Variants of a minibinder against a Flavobacteriaceae AAA family ATPase

The target was an AAA family ATPase from Flavobacteriaceae: MESQLPHPLYLSKRASYLPQHDFTPDGLKIKTLFQLMKLSWDTFLCHFESFRSYQNIAISKLSGGERRIIETYVILKSESPIILLDEPFSNISPLHIEKIKQLIEIEKAGKIIIVTDHYYLDIIDISDTLYLLNNGCTKKIEKLEELEDYKYLNL

The starting binder was: NNPPLVVAFKVDPEKKDVTIEPVVEDGKIVEFKIRNKYVEAIIYFKEKDGRDYFEVEIIELPQ

Modelled complex:
Amino acid sequence: MESQLPHPLYLSKRASYLPQHDFTPDGLKIKTLFQLMKLSWDTFLCHFESFRSYQNIAISKLSGGERRIIETYVILKSESPIILLDEPFSNISPLHIEKIKQLIEIEKAGKIIIVTDHYYLDIIDISDTLYLLNNGCTKKIEKLEELEDYKYLNL
Amino acid sequence: NNPPLVVAFKVDPEKKDVTIEPVVEDGKIVEFKIRNKYVEAIIYFKEKDGRDYFEVEIIELPQ
């Protein structure tokens, strides 16, 4: 049996970090990843039914969005008390983004979850405290109306 | 143009043993230090080639 594990920093027991780039080994089968992480494939399918037939596929065969979903799920479900997600919504469909947001809400029990992304409306939906980073300037957002005061963000 | 990067903290309201400390430099938040009993996570906000990103340092605290 081939044993390939993600980089230890990304899955430490005290903190788990989802980087912007793919972090799992390309040749790792999704089945094997879930076994190694002691995660239930059936539970995953309750959230992402479209993956039903993908268990035996190497993770590199997934689309970038599909791979992002798998990698985000593994980090979110880790037993670390601190979870950091760097642009988890990148290349993910709106339907799947909503499901990741639901997962974040479930996983907040007993964890600190930090999420960064450019999809500010989706980030707002999950946030308890929000900061805007724009050209090296950060501002705590106390009221959502403040985002409209930034013409840059009004679309 | 780069869309702005937003940072959300999702914290269990019953989690009272956690501190989140912004580090401010020239009126801008450049780091967050997130600490509980066991670890300190430091988030550094950076820009390269017009892209905002962050780097993370994780420090296990002595018991």

All structures and binding effects described here came from computation, and none was measured.

The first candidate carried I34R, on the binder's third strand, where isoleucine lay against target I112 and I114. Following the replacement, predicted binding was reduced, and the starting design remained the incumbent. The complex could not be modelled with confidence, but a long, charged side chain probably suited this hydrophobic patch poorly.

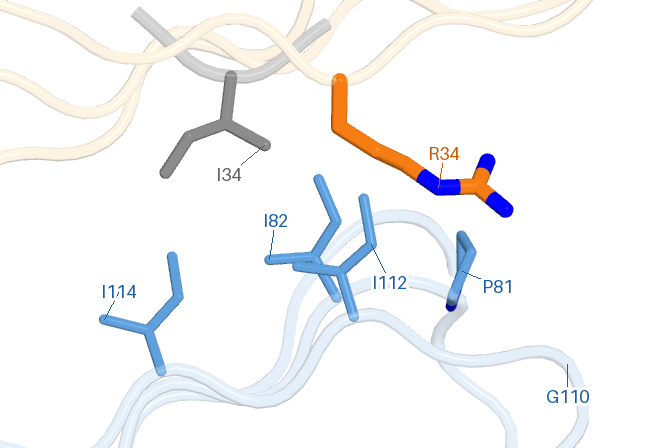
I34R, with the old side chain in gray, the new in orange, and target residues including I82, I112 and I114 in blue. Only one of the repeated predictions is pictured each time, with dashes for its possible hydrogen bonds; the text follows the consensus of the predictions, so the two can differ.

N1D changed the binder's amino terminus, which only grazed target Y152. With aspartate installed, the design was predicted to be an equivalent binder, and the incumbent stayed. D1 made no lasting contact, so its charge presumably had little to act on.

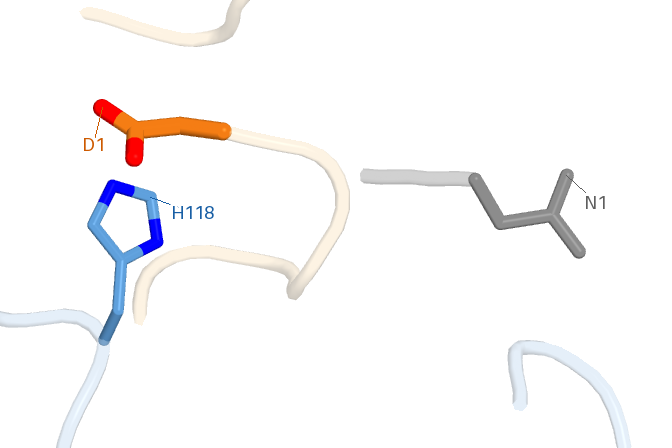
N1D near target H118, with the old binder overlaid on the new pose.

V56L enlarged a fifth-strand residue that rested on target L84. It produced essentially unaltered binding in the model and was not kept. The leucine also reached target Y17, while binder I58 lost target L9, perhaps an even trade.

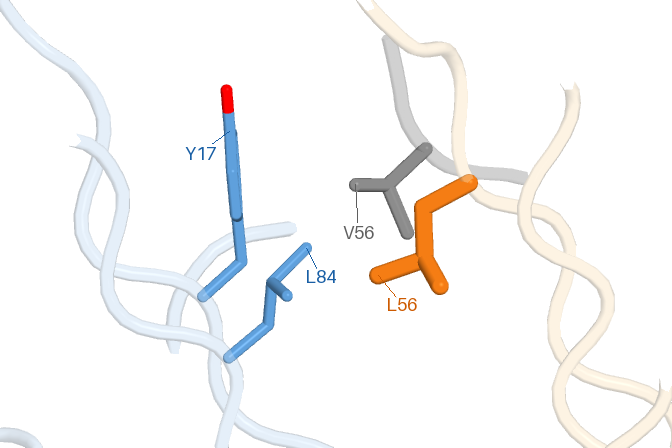
V56L beside target Y17 and L84.

K10L replaced a first-strand lysine that formed salt bridges with target E105 and D128, hydrogen-bonded to the I126 backbone and sat close to the like-charged K108. Computed binding was about the same afterwards, so lysine stayed. Leucine retained the backbone pairing with target I113 and still touched K108 and I126. Relief of charge repulsion may have offset the lost polar bonds.

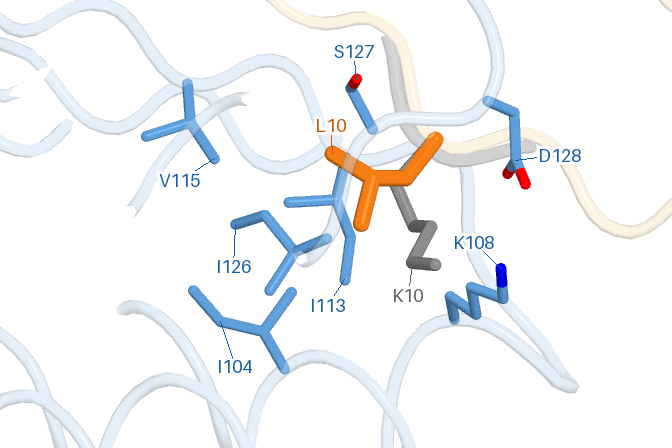
K10L among target K108, I113, I126 and D128.

L5H altered the start of the first strand, where leucine lay across target T116, D117, H118 and L133. With histidine in place, the binder was expected to match the incumbent, which stood. H5 preserved the backbone pairing with target L133 and hydrogen-bonded to E87, but left T116, and binder P3 lost its bond to target H118. The gains and losses plausibly cancelled.

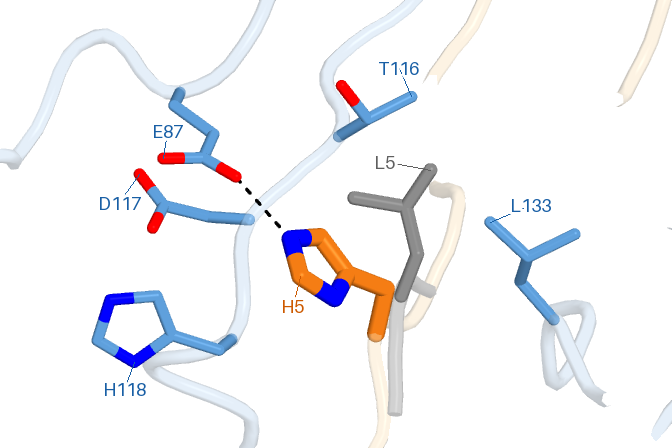
L5H with target E87, T116, D117, H118 and L133.

N2G removed a side chain from the binder's terminal loop, at a residue whose backbone hydrogen-bonded to target Y152. The result was little change in predicted binding, and it was set aside. Glycine had no stable contact, suggesting that the bond had contributed little.

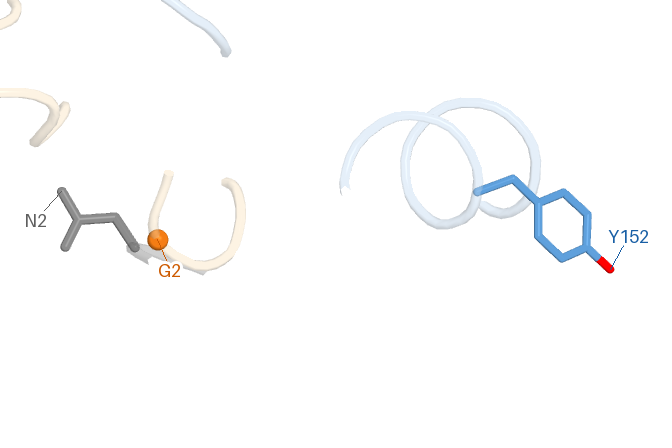
N2G near target Y152.

A8Y fell in the middle of the first strand, where alanine paired with the backbone of target V115 and touched S127. Following this replacement, modelled binding was reduced, and alanine was retained. No reliable bound arrangement emerged. My reading is that a tyrosine ring could not fit where the strand ran so close to the target.

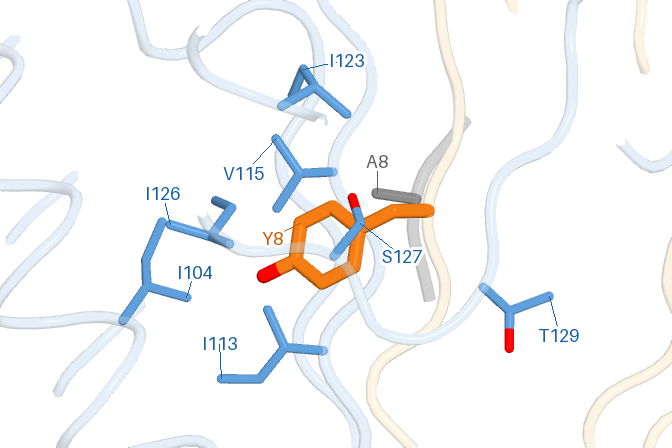
A8Y among target V115, I123, I126 and S127.

L5W put a larger side chain in place of the leucine spanning target T116, D117, H118 and L133. With tryptophan installed, the candidate was computed to be an equivalent binder and was not adopted. The ring reached target E87 and gave up H118, while the backbone pairing with L133 held. The bulk seemed to be tolerated here without net benefit.

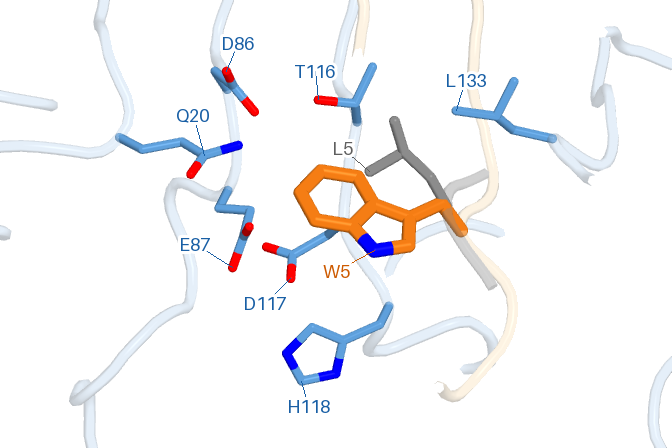
L5W with target E87, T116, D117 and L133.

F54I exchanged a fifth-strand ring that contacted target Y17, D86 and T116 for a smaller, branched side chain. It produced far tighter predicted binding, and this candidate became the incumbent. Isoleucine kept target D86 and T116 but let go of Y17, and among several shifts elsewhere, binder R51 gained a salt bridge to target E87. A β-branched residue favors strand geometry and may have let the sheet settle better, although the local contacts alone did not explain so large a gain.

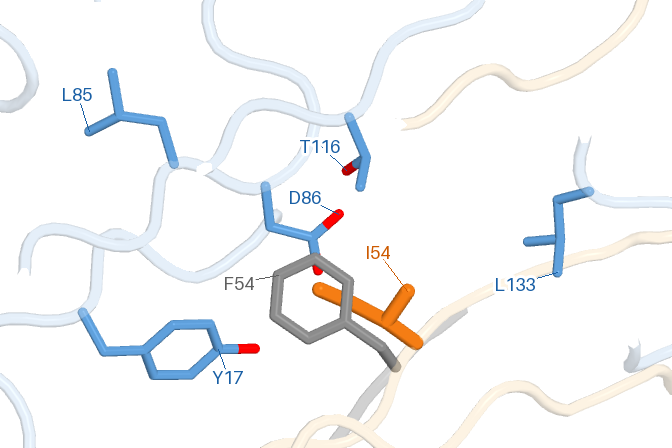
F54I beside target Y17, D86 and T116.

On that background, I43T changed a fourth-strand residue nestled against target L84 and I114. Predicted binding fell, and isoleucine stayed. Threonine only brushed target L84. It is also β-branched, but shorter and more polar, so lost hydrophobic contact was the likely cost.

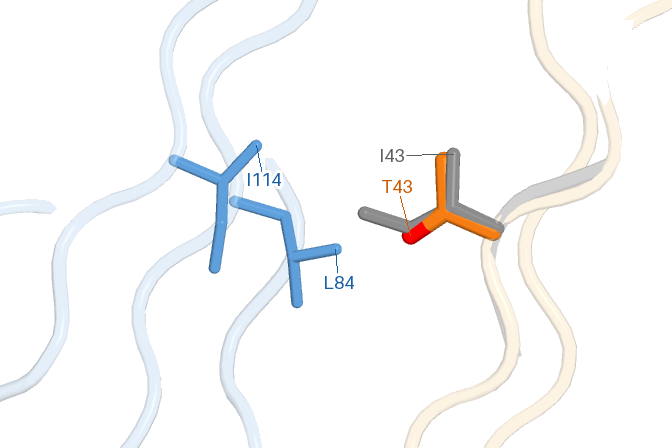
I43T facing target L84 and I114.

L5W was then tried alongside F54I, in a design whose leucine touched target E87, D117, H118 and L133. With tryptophan installed, this was predicted to be an inferior binder and was dropped. W5 added target T116, but binder P3 lost its bond to target H118, binder P4 left target L132, and the salt bridge from binder R51 to target E87 disappeared. The ring may have disrupted a bridge that the starting design never had, which would explain its earlier neutrality.

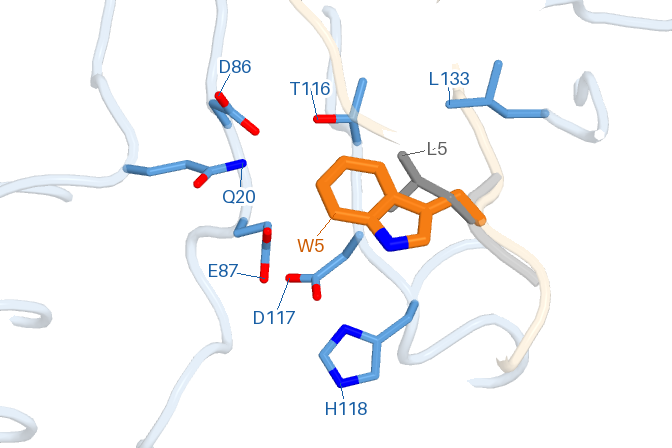
L5W in the F54I background, with target E87, T116, H118 and L133.

K15L replaced a loop lysine that touched target G110 and hydrogen-bonded to its backbone. It gave tighter computed binding and joined F54I in the incumbent. Leucine lay along target G110, K111 and I112, and binder D12 gained a backbone hydrogen bond with target K111. Broader nonpolar contact and a better-seated loop probably outweighed the lysine's lost bond.

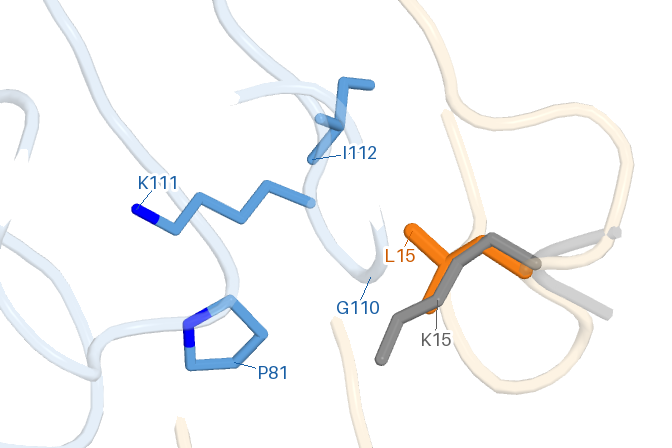
K15L beside target G110, K111 and I112.

D52L changed a fifth-strand aspartate that by then made only glancing contact with target H118, L133, N134 and N135. Following the replacement, predicted binding was enhanced, and it too was carried forward. Leucine settled against target L133 and N134, and its backbone hydrogen-bonded to H118, though binder I43 lost target I114. A nonpolar side chain was likely a better neighbor for target L133 than a carboxylate, which is costly to strip of water.

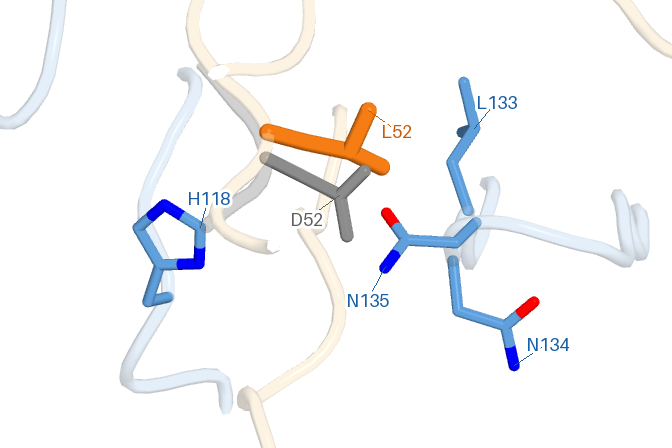
D52L with target H118, L133, N134 and N135.

K28Q neutralized a third-strand lysine that skimmed target N135, G136 and T138. With glutamine there, the binder was modelled as equivalent, and the incumbent stood. Q28 touched target G136 and hydrogen-bonded to its backbone, but such a bond may do little more than replace one to water.

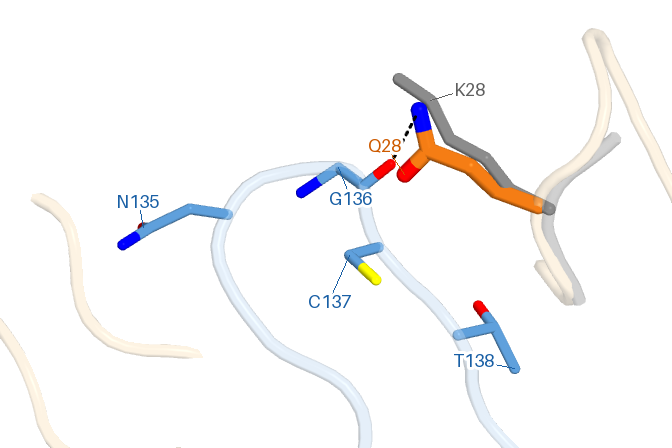
K28Q near target N135, G136, C137 and T138.

P4I replaced the proline just before the first strand, which rested on target L132 and made a backbone hydrogen bond to H118. It left expected binding much as it was and was not kept. Isoleucine made the same contacts, while binder N2 took over from P3 in bonding to target H118. The terminal loop apparently had several comparable ways to sit.

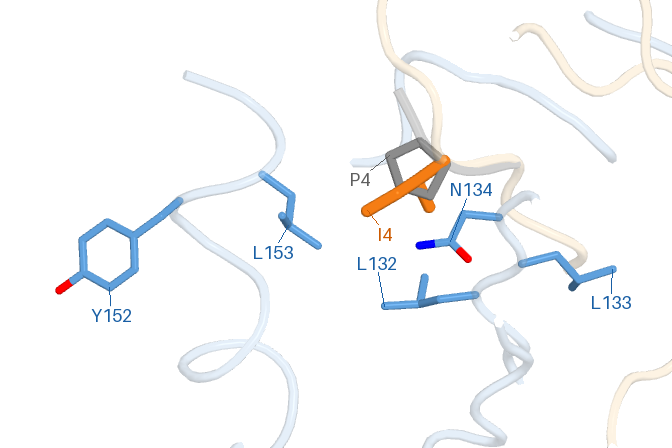
P4I near target L132, Y152 and L153.

L5Q put an amide in place of the leucine, which in this incumbent touched target D117 and H118 and paired with the L133 backbone. Following the replacement, predicted binding was greatly reduced, and leucine stayed. Glutamine retained those contacts and added a hydrogen bond to target E87, but binder P4 and R51 lost interactions with target H118. Disturbance around that histidine may have mattered, though the contacts did not account for the size of the drop. Polarity alone was an unlikely explanation, since L5H had been tolerated in the starting design.

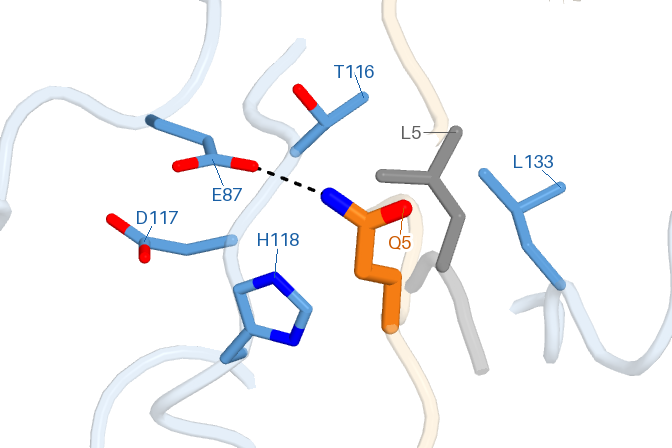
L5Q with target E87, D117, H118 and L133.

The best design of the series combined F54I, K15L and D52L, and was predicted to bind far better than the start: NNPPLVVAFKVDPELKDVTIEPVVEDGKIVEFKIRNKYVEAIIYFKEKDGRLYIEVEIIELPQ

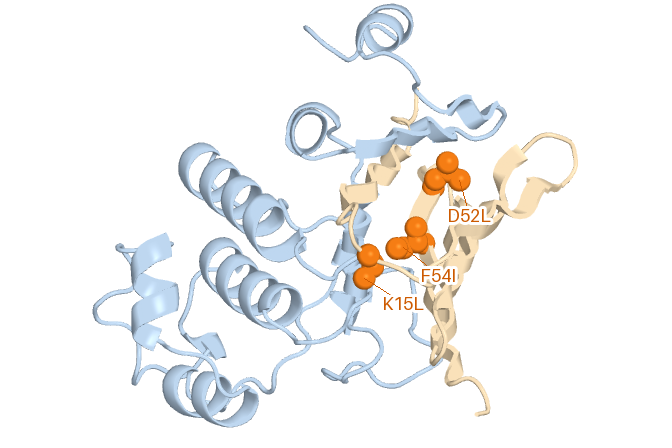
The final complex, with the target in pale blue, the binder in pale orange and the side chains that differ from the start as orange spheres.

For this target, the predictions favored a binder whose first strand, from L5 to K10, paired its backbone with two target segments, I113 to D117 and D128 to L133. Along that strand they preferred a small alanine to tyrosine at position 8, and nothing tried bettered leucine at position 5. They also favored hydrophobic side chains at binder positions 34 and 43, over the target patch of I82, L84 and I114; compact isoleucine rather than phenylalanine at 54, against target D86 and T116; and leucine rather than a charged residue at 15 and 52, beside target I112 and L133 respectively.

The replacements tried at binder positions 1, 2, 4, 10, 28 and 56 made little predicted difference, and an extra side-chain hydrogen bond was no guarantee of a gain. The predictions argued against charge at 34, a short polar residue at 43, bulk at 8 and, in designs carrying F54I, tryptophan or glutamine at 5.